# Editing an antibody Fv against a bacterial HTH psq-type domain-containing protein

The target was a bacterial HTH psq-type domain-containing protein, or possibly one domain of it: MKKILKEMSLRERFDSRGFSPQAYAKAYKVDRKTLYQVFSGEATGKKDSSNKSGDVKKIIAQLKKDKVWIGPLPWEV

The starting Fv, numbered sequentially along its heavy (H:) and light (L:) chains, was: VH: QVQLVQSGAEVKKPGASVKVSCKASGYTFTGYSFNWMRQAPGQGLEWMGWIHPGLGKTKYADKFQGRVTFTLDTSISTAYMELSRLRSDDTAVYYCARDNSGIDTLAYWGQGTLVTVSS VL: DVVMTQSPLSLPVTLGQPASISCRSSQSLQSSSSDSYLHWYLQKPGQSPQLLIYKVSNRYSGVPDRFSGSGSGTDFTLKISRVEAEDVGVYYCMQDSYLSYTFGQGTKLEIK

This is the structural model for those sequences.
């Protein structure tokens, strides 16, 4: 039984498109650990976050282009 | 500006194959999926699937699985749709399209390619 | 797949009069969060489809304010407050709330 896309978790939407974290991180040259931290919510990309990884924003921006990230980008709110 | 420019009209016989191209400009080719649609004469739009240039992933709508193949030539920023074992009911205008990530839906469409399948 | 059903399929309208097009989905497009991913396109004679309304009620760039969209769940409506000659064409609703895109059958708007 399929959920509507907006009710899926970020990771569920990622997986539903057939992506793998390893392949995704390699294709966009981003840190795989950081990608998992985005999925878990440990890395948020918010404007005022102390998150020092440059990869967090790069990951979220690409997930938005791939329709995996739904809604506004965290640094724009 | 994002532009999608498609190859010209084609006339084919039943049983043949056709390959339609869609050349992209104005954005990073590998950053966005291409979607393919078709529209038979006097009928509505029908989604055929997508291809992800960055990951090489494809998804085909069930109706077209086994007859359609999406490919890429990244050196010229071009996507291709090939439909095999053509029948007269494959006569349609074929479109490529890309999402606008700011609004989360298809905003950029190619001009369409008429494929006519007749004896 | 989600089936999108439009009515009417043919819509003759007098210039300057309002027009209304209905779109119904076979499955809810409503999530617990808010916006439904239901969109409207216009295909003018001899042209590619062009986006009019995205996510139920948002006008795309350059779309006149006489176009409006509304609805929720399974029932959606596109309205044109005063039809102009340039509005002639086929109107499609489309959903991308699930992994596949589906379009309505289209509504051909004509000036009578």
């Amino acid at each position: 039984m399929k959920k509507i896309l907006k009710e899926m978790s970020l990771r569920e939407r990622f997986d539903s498109r057939g992506f793998s974290p390893q392949a995704y991180a390699k294709a966009y040259k981003v840190d795989r650990k950081t990608l998992y931290q985005v999925f878990s919510g440990e890395a948020t990309g918010k404007k005022d976050s102390s998150n020092k990884s440059g990869d967090v924003k790069k990951i979220i921006a690409q997930l938005k282009k791939d329709k995996v990230w739904i809604g506004p980008l965290p640094w724009e709110v | 500006q994002v532009q999608l420019v498609q190859s010209g009209a084609e006339v084919k016989k039943p049983g043949a194959s056709v390959k339609v191209s869609c050349k992209a400009s104005g954005y990073t080719f590998t950053g966005y999926s291409f979607n393919w649609m078709r529209q038979a004469p006097g009928q509505g739009l029908e989604w055929m699937g997508w291809i992800h240039p960055g990951l090489g992933k494809t998804k085909y709508a069930d109706k077209f699985q086994g007859r359609v193949t999406f490919t890429l030539d990244t050196s010229i920023s071009t996507a291709y749709m090939e439909l095999s074992r053509l029948r007269s009911d494959d006569t349609a205008v074929y479109y490529c399209a890309r999402d606008n990530s700011g609004i989360d839906t298809l905003a950029y469409w190619g001009q369409g390619t008429l494929v006519t399948v007749s004896s | 797949d989600v089936v999108m059903t439009q009515s009417p399929l043919s819509l003759p309208v007098t210039l300057g009069q309002p027009a209304s097009i209905s779109c119904r989905s076979s499955q809810s497009l409503q999530s617990s969060s808010s916006d439904s991913y239901l969109h409207w396109y216009l295909q003018k004679p001899g042209q590619s489809p062009q986006l009019l309304i995205y996510k139920v009620s948002n006008r795309y760039s350059g779309v006149p304010d006489r176009f409006s969209g509304s609805g929720s769940g399974t029932d959606f409506t596109l309205k044109i407050s005063r039809v102009e000659a340039e509005d002639v064409g086929v109107y499609y609703c489309m959903q991308d709330s699930y992994l596949s895109y589906t379009f309505g059958q289209g509504t051909k708007l004509e000036i009578k």

Every structure and every effect on binding described here was predicted by computer, and none was measured.

Variant 1. The edit L:L99Q replaced a CDR-L3 leucine that rested against the target's Leu5 and Ser16. The modelled interface deteriorated sharply, so the starting design remained the incumbent, the best design so far. The variant had no reliable bound structure. A polar amide was probably a poor substitute for a hydrocarbon side chain next to Leu5.

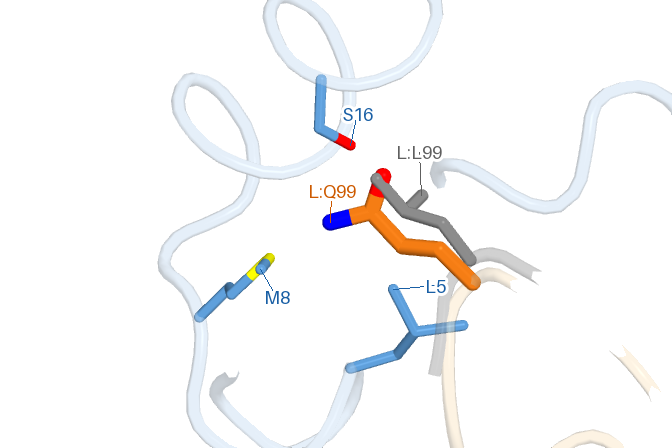
L:L99Q is shown with the old side chain in gray, the new one in orange, and the target's Leu5, Met8 and Ser16 in blue. The close-ups each come from a single predicted structure, whose polar contacts are dashed; the text counts only contacts that most of the models share.

Variant 2. L:S97T added a methyl group to a CDR-L3 serine that touched the target's Ile4 and formed a backbone-to-backbone hydrogen bond with Leu5. It came out behind in the prediction. Its placement on the target was uncertain, but a branched side chain may have crowded a spot where two backbones needed to meet.

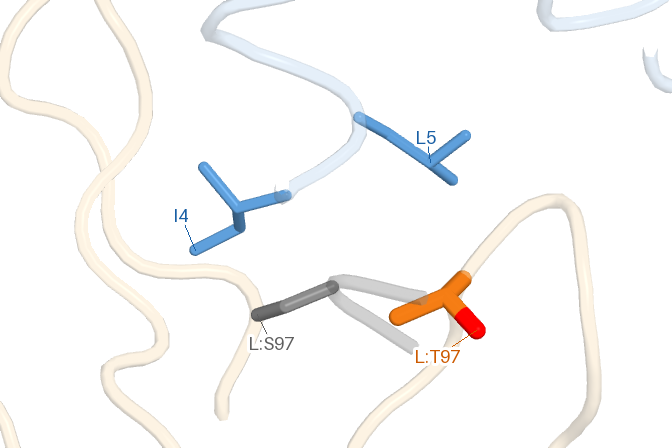
L:S97T is overlaid on the incumbent's pose beside the target's Ile4 and Leu5.

Variant 3. L:S33D put a negative charge on a CDR-L1 position that had no consistent contact with the target. The edit was predicted to be deleterious. No dependable pose emerged, and the contacts did not explain the loss.

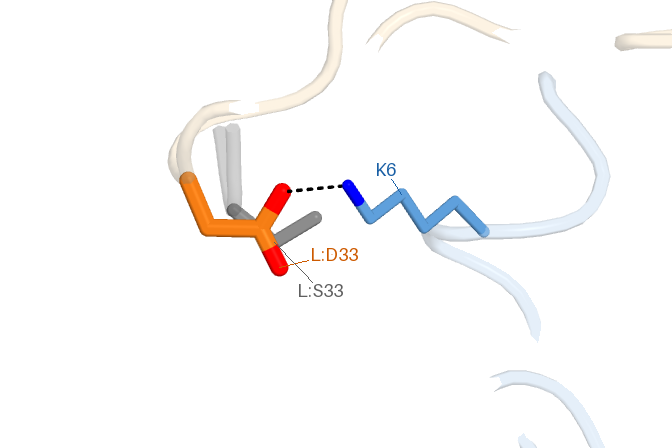
L:S33D is shown with the target's Lys6.

Variant 4. L:Y101Q exchanged a CDR-L3 tyrosine, hydrogen-bonded to the target's Lys67, for glutamine. This variant came out far behind in the prediction, and its binding geometry was unresolved. Glutamine can also form hydrogen bonds, but it may have lacked the reach and rigidity that the ring gave the tyrosine hydroxyl.

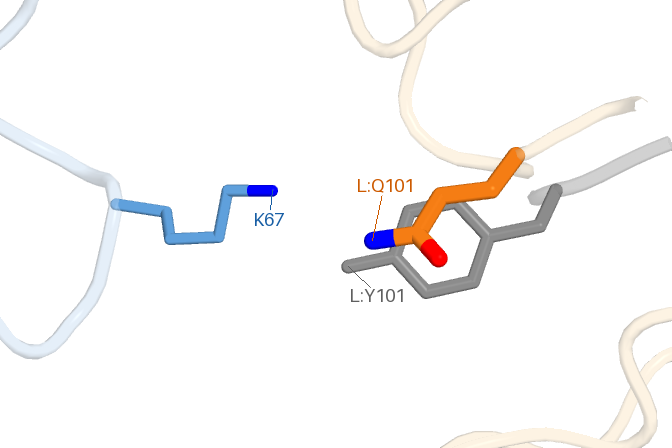
L:Y101Q is shown with the target's Lys67.

Variant 5. H:D99Y replaced a CDR-H3 aspartate that lay against the target's Lys67 in a salt bridge, while L:Y37R replaced a CDR-L1 tyrosine that touched Lys6. The pair was predicted to be severely damaging, and no trustworthy complex was obtained. Removing an acid beside one lysine and adding a positive charge beside another could each have been costly, but their effects could not be separated.

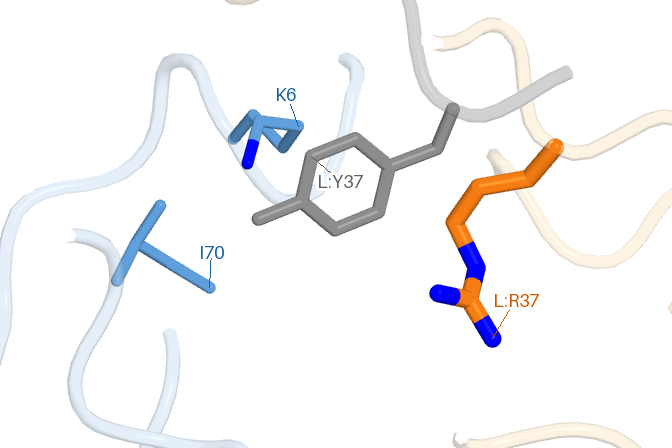
L:Y37R is shown with the target's Lys6 and Ile70.

Variant 6. L:S97I placed isoleucine at the serine that contacted the target's Ile4 and paired with the backbone of Leu5. The modelled interface deteriorated greatly, leaving no clear pose. Isoleucine fared worse than the smaller threonine, which suggested that space mattered more here than matching a hydrophobic neighbor.

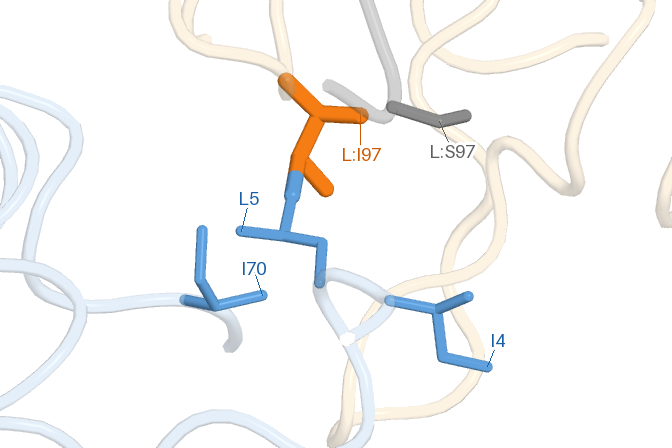
L:S97I is shown with the target's Ile4, Leu5 and Ile70.

Variant 7. L:S33Y in CDR-L1 and L:S100G in CDR-L3 changed two serines, neither in regular contact with the target. Together they were predicted to be strongly deleterious. The Fv could not be placed reliably, and the contacts offered no explanation. Added bulk in one loop or added flexibility in the other might have disturbed nearby binding residues.

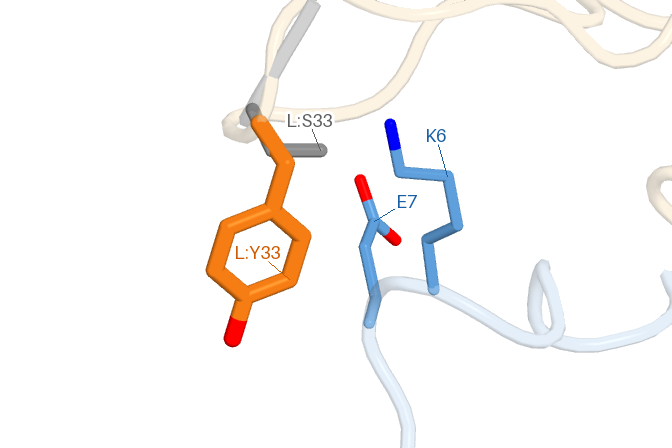
L:S33Y is shown with the target's Lys6 and Glu7.

Variant 8. L:S34G removed the side chain of a CDR-L1 serine that only grazed the target's Lys6. In the prediction it fell far behind the incumbent, with no settled binding mode. So faint a contact hardly accounted for the loss, although glycine's backbone freedom may have loosened the loop.

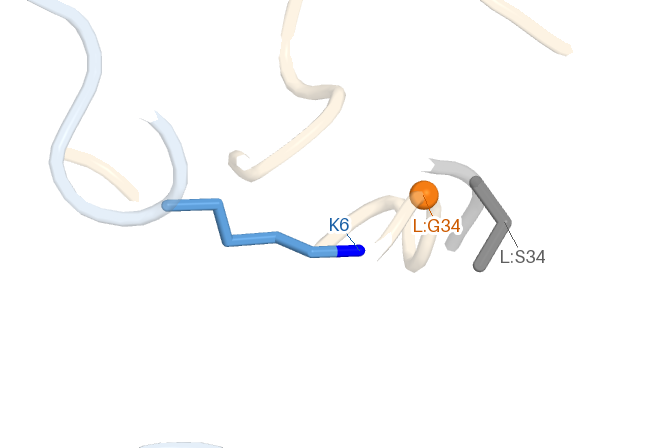
L:S34G is overlaid on the incumbent's pose beside the target's Lys6.

Variant 9. H:G31Q gave a side chain to a CDR-H1 glycine whose backbone hydrogen-bonded to the target's Gln62. The modelled interface improved, and this variant became the incumbent. H:Gln31 kept the backbone bond, lay against Gln62 and added a hydrogen bond to the target's Lys65. A long, neutral, polar side chain apparently reached partners that glycine could not.

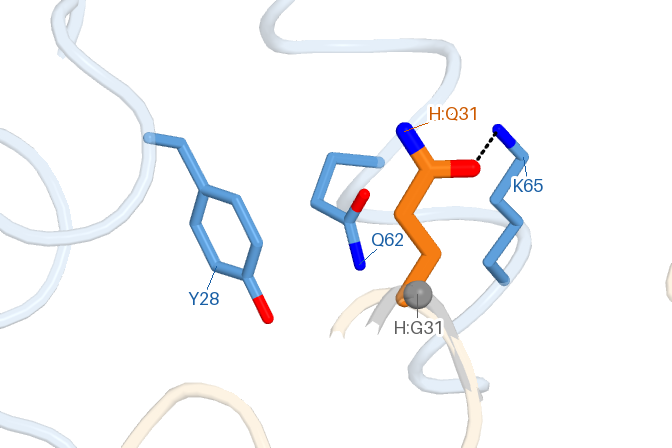
H:G31Q is shown with the target's Tyr28, Gln62 and Lys65.

Variant 10. H:L55N altered a CDR-H2 leucine nestled against the target's Phe19, Ala23 and Tyr24, and H:S101D altered a CDR-H3 serine touching Lys64 and Lys65. The combination was predicted to be highly damaging and gave no credible pose. Asparagine may have covered the hydrophobic patch poorly, or aspartate may have fitted badly despite the nearby lysines. Neither edit was tested alone.

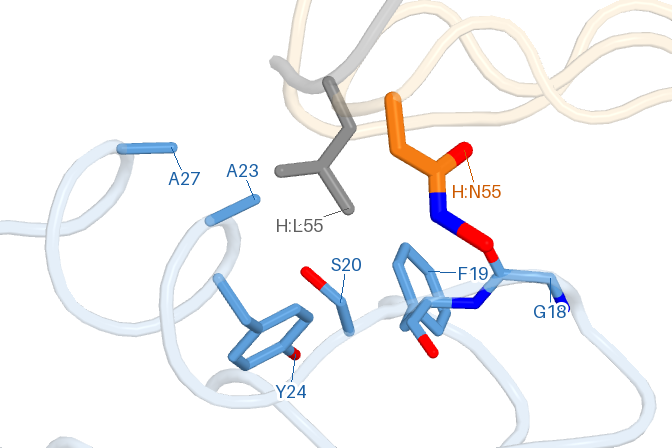
H:L55N is shown with target residues including Phe19, Ala23, Tyr24 and Ala27.

Variant 11. L:S32G changed a CDR-L1 serine that brushed the target's Glu7, and L:S97L changed the serine alongside Ile4 and Leu5. The variant came out far behind in the prediction, and its contacts could not be established. The result fitted the earlier signs that L:Ser97 had little room to grow, though the new glycine could also have contributed.

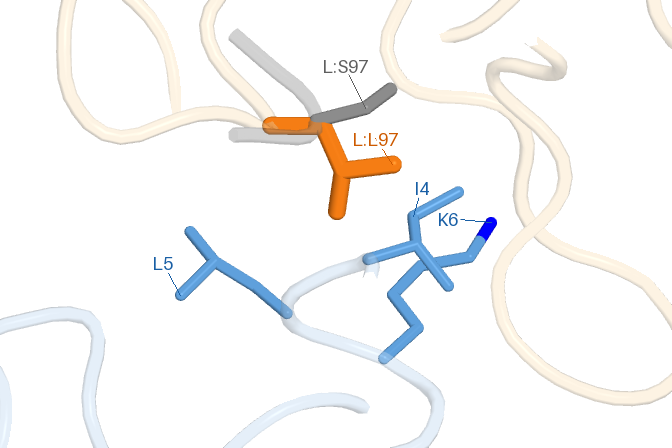
L:S97L is overlaid on the incumbent's pose beside the target's Ile4, Leu5 and Lys6.

Variant 12. L:S34G and L:D35N edited adjacent CDR-L1 residues. In the current incumbent both hydrogen-bonded to the target's Lys6, the aspartate through its backbone. The modelled interface deteriorated markedly. L:Gly34 made no lasting contact, and L:Asn35 scarcely reached Lys6. New contacts appeared elsewhere, with H:Trp50, L:Tyr37 and L:Tyr98 meeting the target's Arg17, Ile70 and Lys2 respectively, but they seemed unable to offset the looser hold on Lys6.

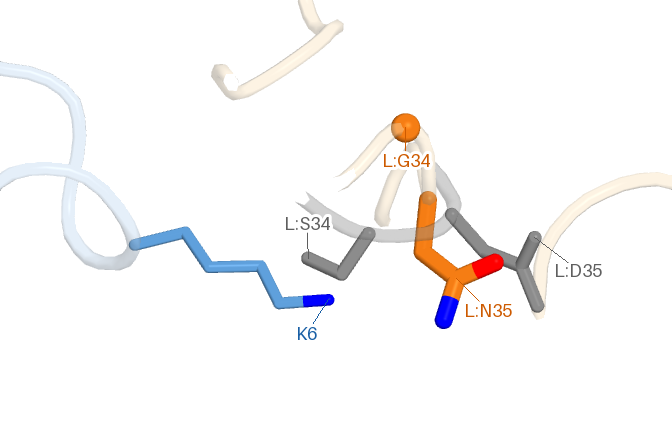
L:S34G and L:D35N are shown with the target's Lys6.

Variant 13. L:D35N alone neutralized the aspartate whose backbone bonded to the target's Lys6. The edit was predicted to be neutral and was not carried forward. The backbone bond survived, while L:Tyr98 gained a contact with the target's Lys2 and L:Ser31 lost one with Glu7. The charge thus looked dispensable, pointing to L:S34G as the main problem in the previous variant.

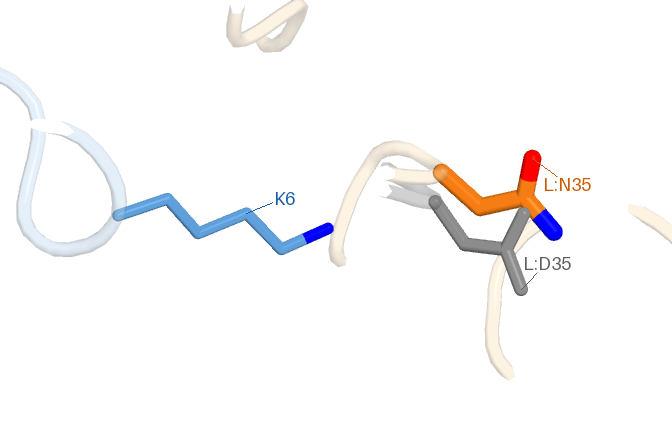
L:D35N is shown with the target's Lys6.

Variant 14. H:D104S replaced a CDR-H3 aspartate that formed a salt bridge with the target's Lys64 and a backbone hydrogen bond to Lys67. It came out behind in the prediction. Serine kept neither interaction and only skimmed Lys67. H:Ser101 also lost touch with Lys64, although L:Tyr98 picked up the target's Lys2. The missing charge pair was a likely cause.

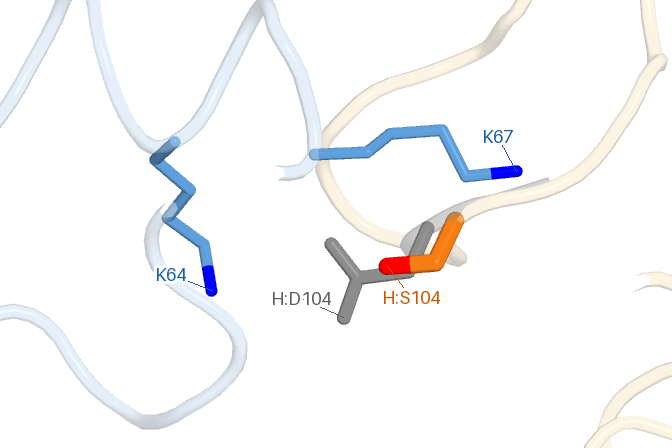
H:D104S is shown with the target's Lys64 and Lys67.

Variant 15. H:D104E lengthened that same acidic partner of Lys64 and Lys67, while L:L29F enlarged a CDR-L1 leucine in marginal contact with the target's Ile4. The pair was predicted to be beneficial, and both edits joined H:G31Q in the incumbent. H:Glu104 retained both interactions and added a hydrogen bond to the backbone of the target's Gly71, whereas L:Phe29 still hardly met Ile4. Elsewhere, H:Ser33 gained a hydrogen bond to the target's Arg17, and H:Trp50 and L:Leu99 settled against that arginine. Packing was lost between H:Asp99 and Lys67 and between L:Leu99 and the target's Ser16. Glutamate's longer reach was a plausible reason for the gain, but neither edit could be credited separately.

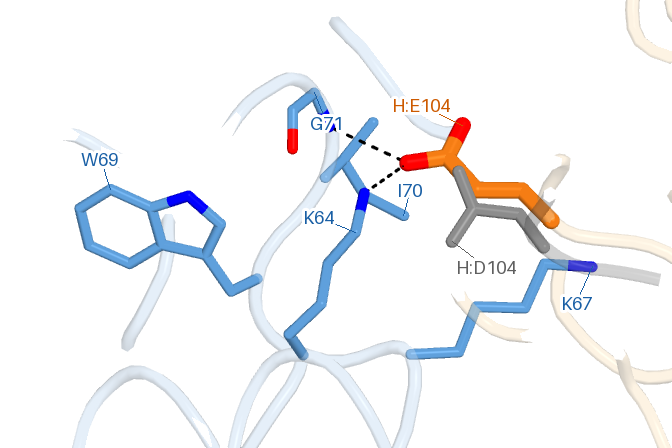
H:D104E is shown with the target's Lys64, Lys67, Trp69, Ile70 and Gly71.

Variant 16. H:L55I swapped the leucine on the target's Phe19, Ala23 and Tyr24 for its isomer. The modelled interface deteriorated. Isoleucine kept Phe19 and Tyr24 but traded Ala23 for Tyr28, while H:His52 shifted its packing from the target's Tyr28 to Asp66. With hydrophobicity nearly unchanged, the patch appeared sensitive to where the side chain branched.

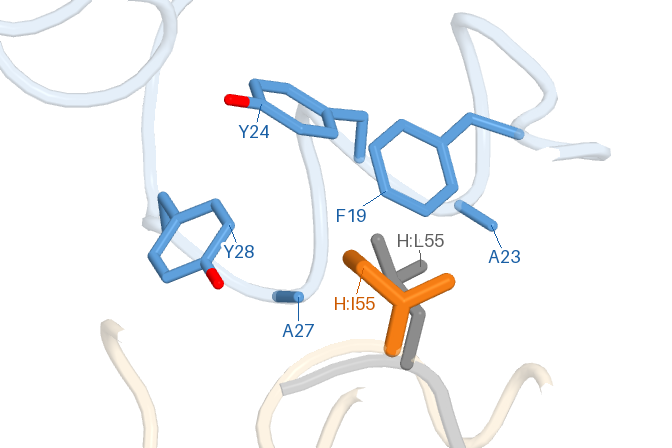
H:L55I is shown with the target's Phe19, Ala23, Tyr24, Ala27 and Tyr28.

Variant 17. H:D99E added a methylene group to the CDR-H3 aspartate salt-bridged to the target's Lys67. It was predicted to be advantageous and entered the incumbent. Glutamate kept the bridge and restored packing against Lys67, and L:Leu99 regained the target's Ser16. The extra length probably let the side chain lie along the lysine while still pairing with its charge.

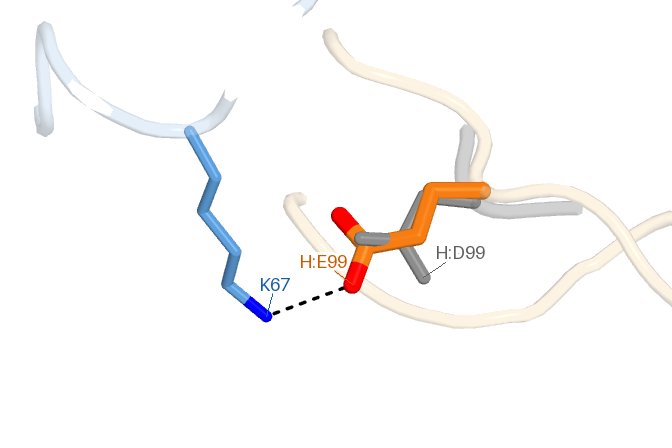
H:D99E is shown with the target's Lys67.

Variant 18. L:Y37E put an acid in place of the CDR-L1 tyrosine that now leaned on the target's Lys6 and Lys67. It came out about level in the prediction, and the incumbent stayed. Glutamate still touched Lys6 and formed a salt bridge with it, but the Lys67 contact disappeared, as did the bond from H:Ser33 to the target's Arg17. The gains and losses may have cancelled.

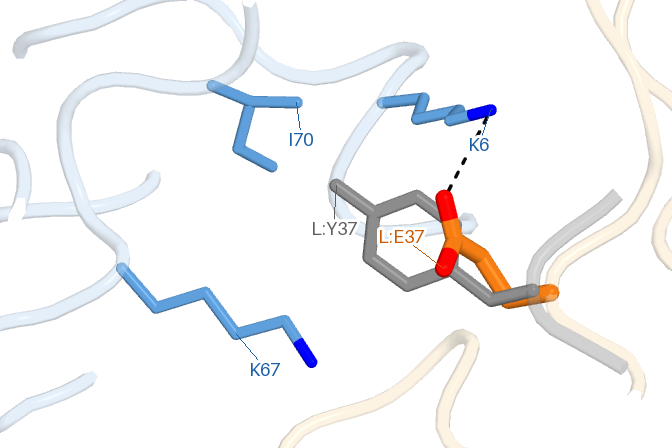
L:Y37E is shown with the target's Lys6, Lys67 and Ile70.

The best design overall was variant 17, which carried H:G31Q, H:D99E, H:D104E and L:L29F. It came out far ahead of the starting Fv in the prediction, and its interface was modelled with confidence.

Its sequence was: VH: QVQLVQSGAEVKKPGASVKVSCKASGYTFTQYSFNWMRQAPGQGLEWMGWIHPGLGKTKYADKFQGRVTFTLDTSISTAYMELSRLRSDDTAVYYCARENSGIETLAYWGQGTLVTVSS VL: DVVMTQSPLSLPVTLGQPASISCRSSQSFQSSSSDSYLHWYLQKPGQSPQLLIYKVSNRYSGVPDRFSGSGSGTDFTLKISRVEAEDVGVYYCMQDSYLSYTFGQGTKLEIK

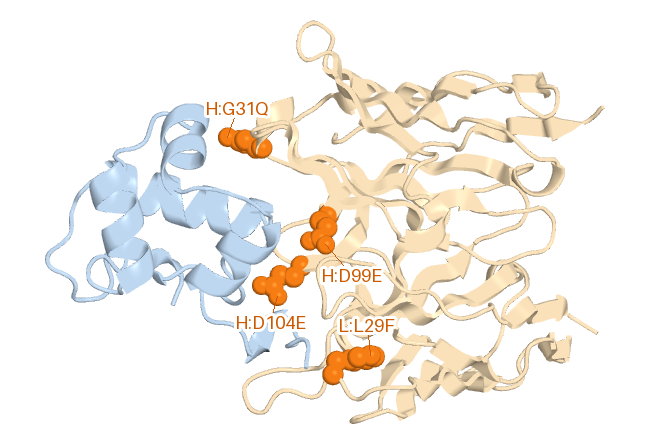
The final complex is shown with the target in pale blue, the binder in pale orange, and the side chains that differ from the start as orange spheres.

Against this target, the predictions favored acids facing the lysines Lys64 and Lys67. H:Glu104 paired with Lys64, while H:Glu99 and L:Asp96 shared Lys67. The best design had glutamate at both heavy-chain positions, though its advantage over aspartate was isolated only for H:Glu99. A long polar side chain, H:Gln31, suited the nearby Gln62 and Lys65. Negative charge was not rewarded everywhere: in CDR-L1, adding an acid was predicted to be neutral or deleterious, and removing one was tolerated.

The predictions also favored well-fitted hydrophobic side chains, with H:Leu55 on the target's Phe19, Ala23, Tyr24 and Ala27, and L:Leu99 on Leu5, Ser16 and Arg17. Around them, H:His52 hydrogen-bonded to the target's Tyr28 and Asp66, H:Ser33 and H:Trp50 held Arg17, and L:Tyr98 covered Lys2 to Ile4, although these four positions were never edited. Serine was preferred at L:Ser97, paired with the backbone of Leu5, and at L:Ser34, beside Lys6.

The changes to avoid, according to the predictions, were enlarging L:Ser97, reducing L:Ser34 to glycine, moving the branch point of H:Leu55, removing the acid that faced the target's Lys64, and replacing L:Leu99 or L:Tyr101 with glutamine. Even loop serines with little or no target contact were not safe places to edit.